Editing a nanobody against an NlpE-domain protein

The target was an NlpE C-terminal OB domain-containing protein from Vibrionaceae.

Target sequence: MLTTRSRIKTVSLLFTFLLSACSSEPYVGETETMEGVYTWGHEVHSFQPCNTDKYYWVEGQDSVLKPLIEEASKLQAEQEEPYQPIYVKIKAEIEPQVTTGFAADYDGAIKILAVQESHSSVPKQCKAPL

Starting nanobody, numbered sequentially along the chain: QVQLVESGGGLVQAGGSLRLSCAASGRTSGIRRYGWFRQAPGKERESVAAIPARIDIMHYADSVKGRFTISRDNSKNTVYLQMNSLKPEDTAVYYCAAKVRTEDNPDGYIIYWGQGTQVTVSS

In silico complex, binder last:
Amino acid sequence: MLTTRSRIKTVSLLFTFLLSACSSEPYVGETETMEGVYTWGHEVHSFQPCNTDKYYWVEGQDSVLKPLIEEASKLQAEQEEPYQPIYVKIKAEIEPQVTTGFAADYDGAIKILAVQESHSSVPKQCKAPL
Amino acid sequence: QVQLVESGGGLVQAGGSLRLSCAASGRTSGIRRYGWFRQAPGKERESVAAIPARIDIMHYADSVKGRFTISRDNSKNTVYLQMNSLKPEDTAVYYCAAKVRTEDNPDGYIIYWGQGTQVTVSS
Repeated sequence: MLTTRSRIKTVSLLFTFLLSACSSEPYVGETETMEGVYTWGHEVHSFQPCNTDKYYWVEGQDSVLKPLIEEASKLQAEQEEPYQPIYVKIKAEIEPQVTTGFAADYDGAIKILAVQESHSSVPKQCKAPL
Repeated sequence: QVQLVESGGGLVQAGGSLRLSCAASGRTSGIRRYGWFRQAPGKERESVAAIPARIDIMHYADSVKGRFTISRDNSKNTVYLQMNSLKPEDTAVYYCAAKVRTEDNPDGYIIYWGQGTQVTVSS
């Protein structure tokens, strides 16, 4: 019984070296830390990663999203203009693309699991290219 | 391919307003985003405003935020730039641009440009 556990541990160490390869491409179900611009309003619920022209439909639990929606509503009232951008750093899960409703116009979907940072001032390094 | 035609430029006094239009024709179903750019004499062309073709999210340069408004009417394949509270520094040739998805590569794009329309703001 003890000798079998020793061989399994040796194989696990070899697999650890194989797992050190970097993955550069996210896939559905992957959890990532992302930076970008959050926008909420009538028919809009969007996350745009910094320096991309990609727009993701945003999903998440009400408790996670409520602070962002409240910040967006406050900015809209203060600026007297809808669709105010909010810079966010988030933990999110990549979701399958939604094919119905307003979400179908987006490049994909994410589920926001946690908001790590939010700020009404969008950094210059986090601009959408044309 | 896509053709873009700007209109609505002209001479206006400081503090005044102008509305630019850009009519798109051709293979407009592939347009991902519209943009307005400007180029003043002796300066590099700069981005002014942008709007995705299918999502109501607007982007602005800091120098025009609060004064300029980009909008579009997809039934007319037309994008607009409402310019309020104009300053002499806004004097430039304004260009419409469209970012169009290529047919063979979904991650590829081509940018088409209009010929430009002159905006002159006198003090």

All structures and binding changes here were predicted by computer, not measured in the lab.

The first mutant, carrying P52T and I55V in CDR2, was likely a far looser binder than its parent, the starting nanobody. Pro52 had rested against target Tyr55, and Ile55 against target Tyr55, Asp105 and Tyr106. The mutant could not be placed reliably, perhaps because threonine loosened the loop or valine left a gap.

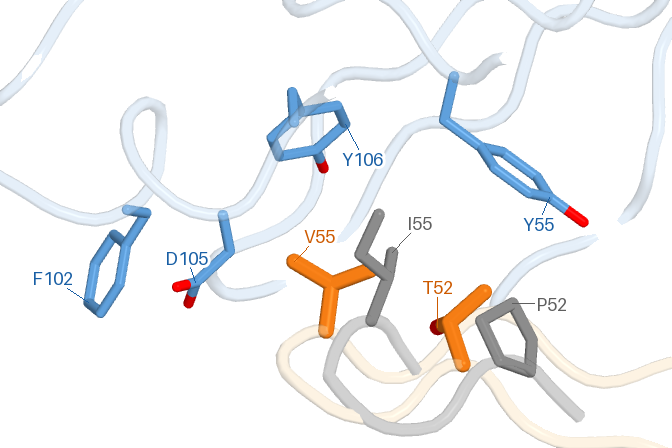
P52T and I55V near target Tyr55, Asp105 and Tyr106, with old side chains gray, new ones orange and target residues blue. Throughout, dashed lines are the polar contacts of just the one model drawn; only those that persist from model to model count as bonds in the text.

P52I with I57V, also in CDR2, was predicted to be strongly unfavorable. Ile57 had lain across target Tyr55 and the strand residues Thr39 and Val44. Both replacements were hydrophobic, yet no trustworthy pose emerged, suggesting that shape mattered as well as chemistry.

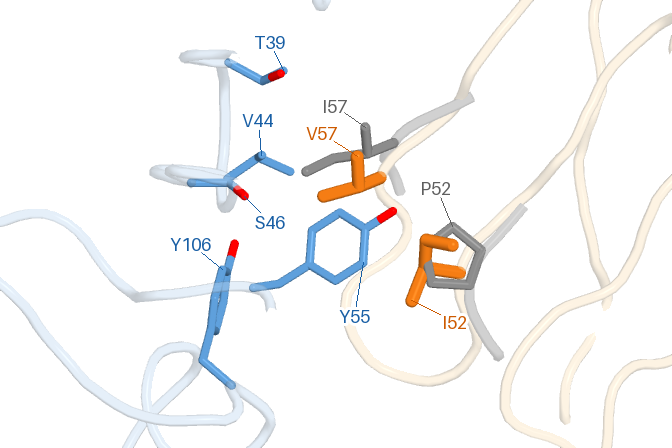
P52I and I57V with target Thr39, Val44 and Tyr55.

With D56Y and I57Y, the complex was expected to be much less stable. Asp56 had touched target Tyr83, but the mutant's contacts were uncertain. Neighboring aromatic rings may have been too bulky for this stretch of CDR2.

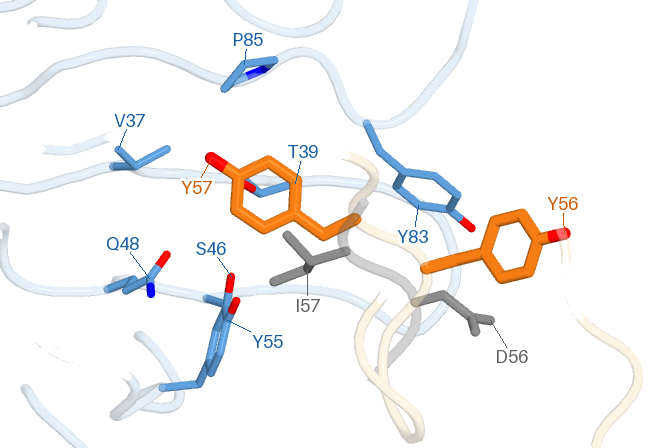
D56Y and I57Y with target Thr39, Tyr55 and Tyr83.

D56P alone tightened the modelled grip on the target. Proline kept the contact with target Tyr83 and also reached Val44. Removing a charge beside these largely nonpolar side chains, or stiffening the loop, could explain the gain. This mutant became the parent.

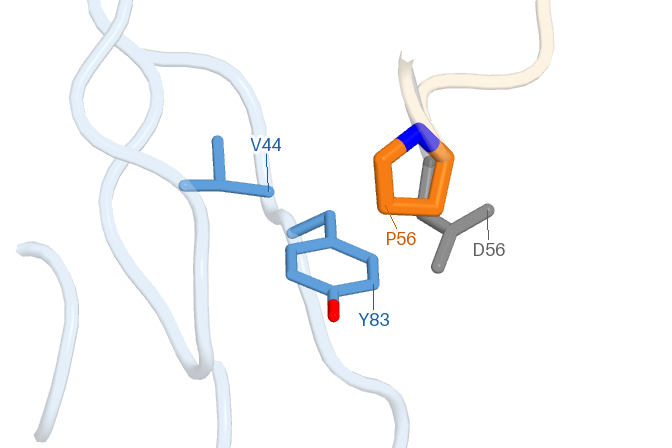
D56P with target Val44 and Tyr83.

With R32P in CDR1 and I55T in CDR2, the nanobody likely ranked far below the parent as a binder, and its position was unresolved. Arg32 had formed salt bridges with target Asp53 and Asp107 and a hydrogen bond to the Asp53 backbone. Proline could supply none of these, while threonine was a smaller, more polar partner for the target's tyrosines. Either edit could have been responsible.

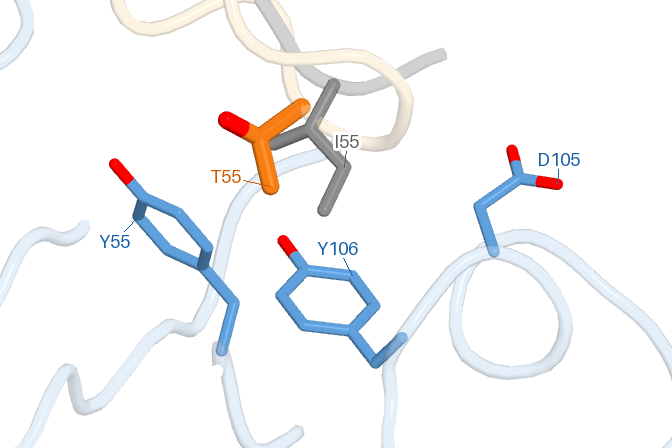
I55T with target Tyr55, Asp105 and Tyr106.

Given A50W and P56L in CDR2, affinity was predicted to decrease. Ala50 had touched target Leu130, whereas tryptophan met Tyr55 and Ala128. Leu56 retained target Tyr83 but lost Val44. The Arg32 salt bridge to target Asp53 and a hydrogen bond from binder Arg33 to target Tyr55 also disappeared, so the larger side chains may have displaced their neighbors.

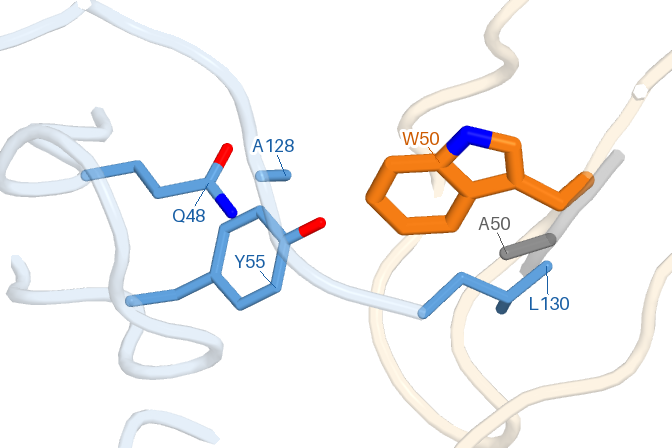
A50W with target Tyr55, Ala128 and Leu130.

The P52R and P56G mutant was likely far looser than the parent, and it had no dependable placement. The edits removed the proline rings that had met target Tyr55, Val44 and Tyr83. A long charged side chain and a flexible glycine may have been unable to hold CDR2 in shape.

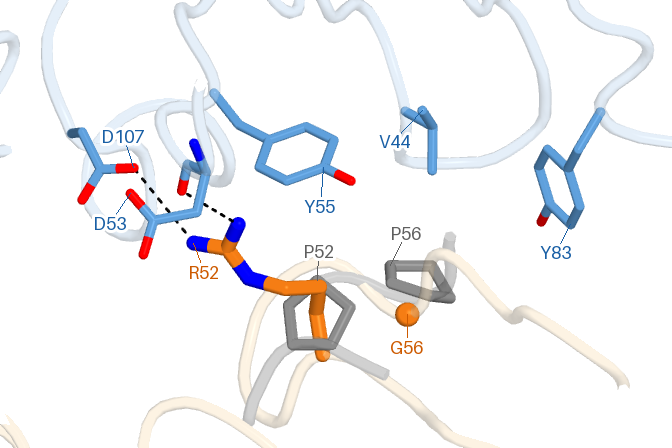
P52R and P56G with target Val44, Tyr55 and Tyr83.

P52S with I55V was computed to be strongly unfavorable, again without a credible pose. As in the first mutant, a small polar residue and a shortened hydrophobic one replaced the pair that had covered target Tyr55. Because valine appeared both times, the effects of the two positions could not be separated.

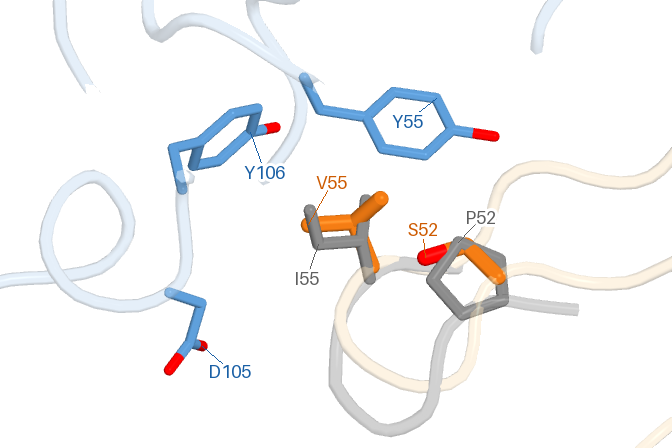
P52S and I55V with target Tyr55, Asp105 and Tyr106.

Once the binder acquired R33Y in CDR1 and P56L, the modelled complex was less stable. Arg33 had touched target Asp53 and hydrogen-bonded to Tyr55 and the Pro129 backbone. Tyrosine stayed against these residues but lost the backbone bond, and the nanobody shifted. Leu56 again missed target Val44, making it a plausible, though untested, cause in both mutants that carried it.

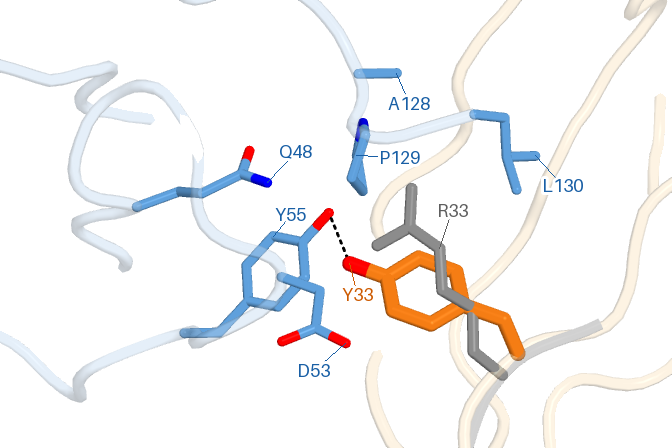
R33Y with target Asp53, Tyr55 and Pro129.

R33A in CDR1 with K99L in CDR3 tightened the predicted grip. Ala33 gave up the arginine's hydrogen bonds and only grazed target Leu130. Leu99 traded the lysine's salt bridge with target Asp53 for close contact with Asp53, Pro129 and Leu130, the last two being natural partners for a nonpolar side chain.

The nanobody also settled differently. Binder Arg101 now paired with target Asp53, binder Asp107 paired with target Lys54, and binder Tyr109 reached target Pro129. Arg32 moved clear of the like charge on target Lys54, while Pro56 left target Tyr83 and His59 lost its hydrogen bond to target Tyr55. The gain may have come from this rearrangement, and neither edit could be credited alone. Both were carried into the new parent.

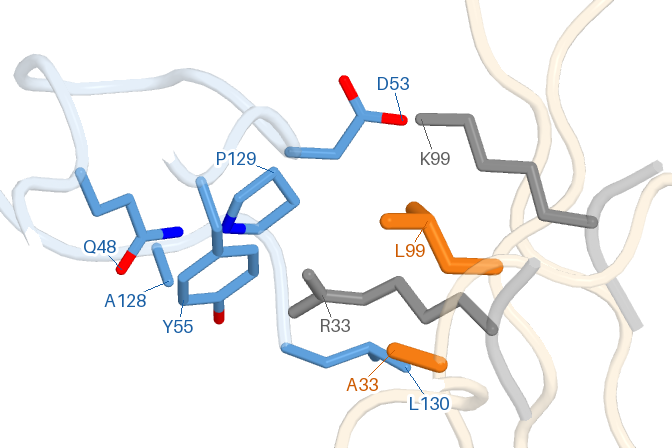
R33A and K99L with target Asp53, Tyr55, Pro129 and Leu130.

With R54V in CDR2 and R101Y in CDR3, the mutant likely ranked far below the parent as a binder. Arg54 had formed a salt bridge with Asp105 on a target helix, and Arg101 with target Asp53, despite lying near the positive Lys54. No reliable pose was found, plausibly because neutral side chains could not replace those charge pairs.

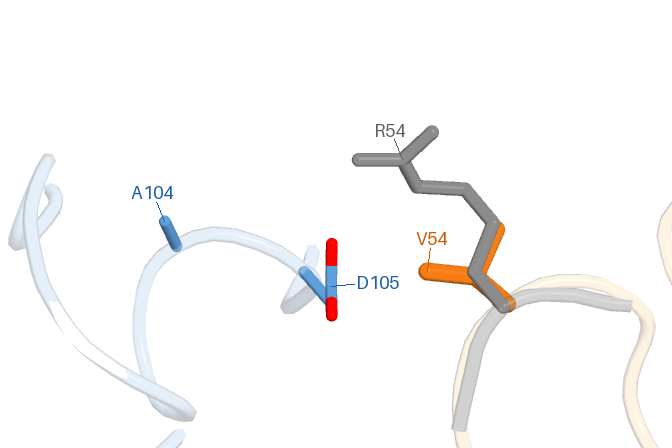
R54V, laid onto the parent's pose, with target Ala104 and Asp105.

Following M58T in CDR2 and Y109W in CDR3, affinity was expected to increase. Met58 had leaned on target Tyr83, which threonine only brushed. Tryptophan met target Pro129 just as tyrosine had. Its broader ring may have covered the proline better, but the contacts did not clearly explain the gain or assign it to either edit. This mutant became the parent.

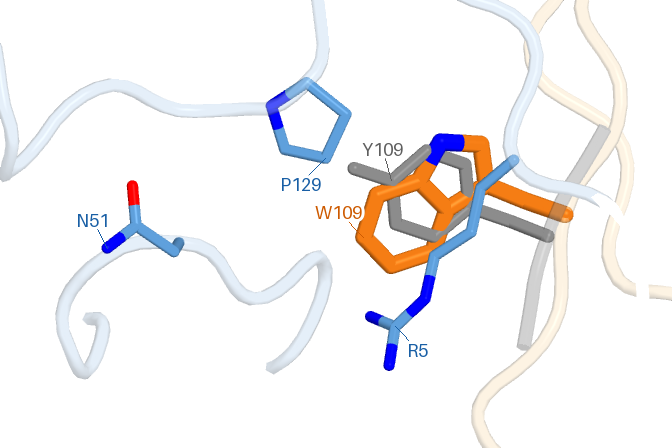
Y109W with target Arg5, Asn51 and Pro129.

The R32K and T58S mutant was likely looser than the parent. Lysine kept the salt bridge to target Asp107 but lost both the salt bridge and the backbone hydrogen bond to Asp53. Ser58 remained marginal, skimming target Pro82 and Tyr83, and Ala50 gained contact with target Leu130. The loss probably arose at position 32, where arginine's branched tip could engage more partners than lysine's amine.

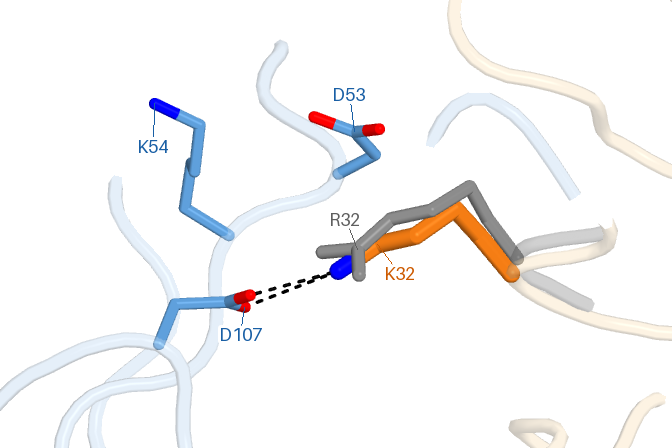
R32K with target Asp53, Lys54 and Asp107.

I55L alone was predicted to be unfavorable. Leucine still touched target Tyr55 and Tyr106 but no longer Asp105, and neighboring Arg54 lost its salt bridge to that aspartate. Added contact between Leu99 and target Asp53 did not compensate. Since leucine and isoleucine are isomers, the position of the branch appeared to matter.

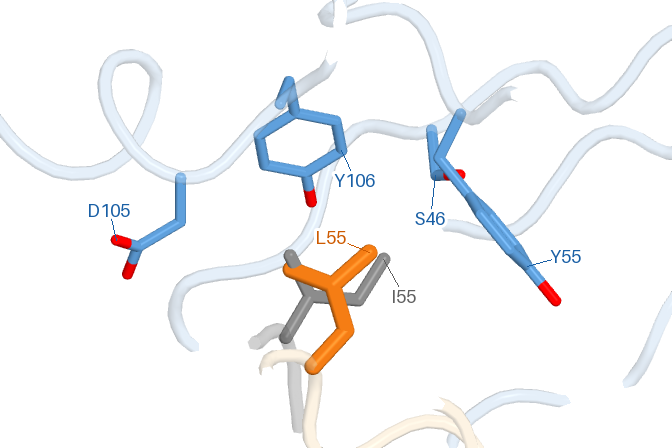
I55L with target Tyr55, Asp105 and Tyr106.

With P52W and P56M, the complex was expected to be much less stable. Trp52 kept target Tyr55 and added Ala128. Met56 left target Val44 for Glu43, and its backbone hydrogen-bonded to Tyr83. In the framework, Lys65 gained a salt bridge to target Glu81 but lost a hydrogen bond to Gln84, and Gly66 lost its backbone bond to Glu81. Binder Ile111 also left target Leu130. The new contacts apparently could not offset the disturbed fit.

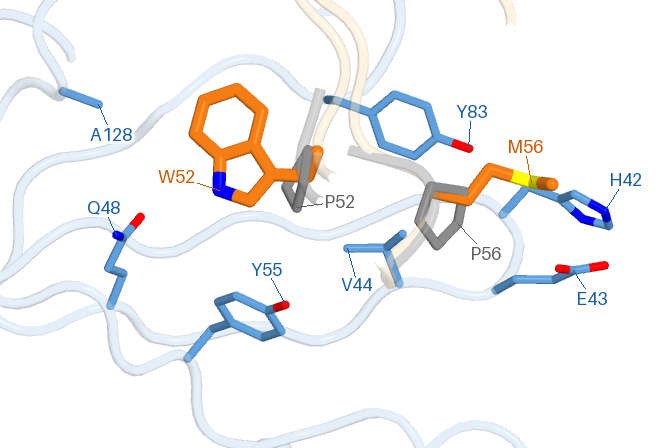
P52W and P56M with target Glu43, Val44, Tyr55, Tyr83 and Ala128.

T102Y with I111L, both in CDR3, neither tightened nor loosened the modelled grip appreciably. Position 102 made no lasting contact as threonine or tyrosine. Leu111 met target Leu130 as isoleucine had, and Ala33 drew closer to Leu130. With little changed at the interface, the parent was retained.

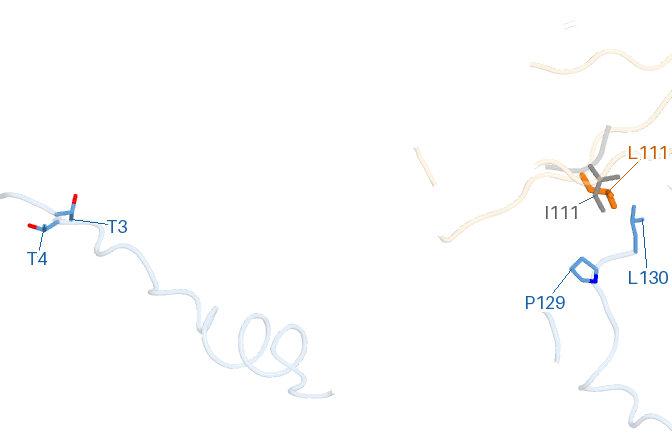
I111L with target Pro129 and Leu130.

The best design overall carried R33A, D56P, M58T, K99L and Y109W. It had a confidently modelled interface and was predicted to bind far better than the starting nanobody.

Final sequence: QVQLVESGGGLVQAGGSLRLSCAASGRTSGIRAYGWFRQAPGKERESVAAIPARIPITHYADSVKGRFTISRDNSKNTVYLQMNSLKPEDTAVYYCAALVRTEDNPDGWIIYWGQGTQVTVSS

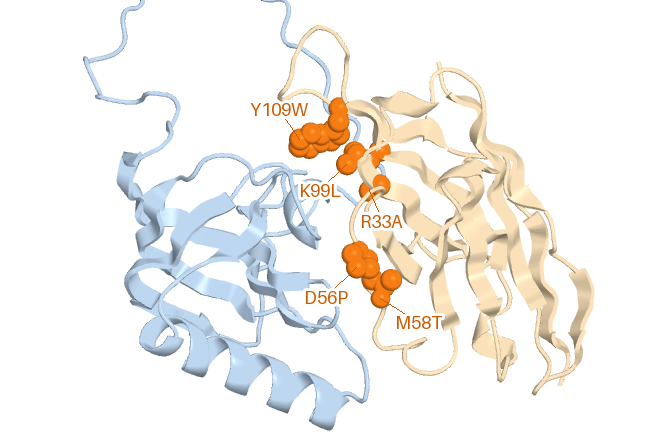
The final complex, with the target pale blue, the binder pale orange and side chains that differ from the start as orange spheres.

The predictions favored a closely fitted, nonpolar CDR2 surface over target Thr39, Val44, Tyr55 and Tyr106, supplied by Pro52, Ile55, Pro56 and Ile57. Single edits supported proline over aspartate at 56 and isoleucine over leucine at 55. Every mutant that replaced Pro52 or Ile57 fared far worse, although each carried a second edit.

They also favored arginines facing the target's aspartates: Arg32 for Asp53 and Asp107, Arg54 for Asp105, and Arg101 for Asp53. Target Pro129 and Leu130 suited hydrophobic and aromatic partners, namely Leu99, Trp109, framework Phe37 and isoleucine or leucine at 111, alongside a small Ala33. Framework Lys65 and Gly66 added hydrogen bonds to target Gln84 and Glu81. The changes to avoid, on this computed evidence, were removing the CDR2 prolines, crowding that loop with aromatic rings, reshaping its isoleucines, and replacing Arg32, Arg54 or Arg101, even with lysine in the case of Arg32.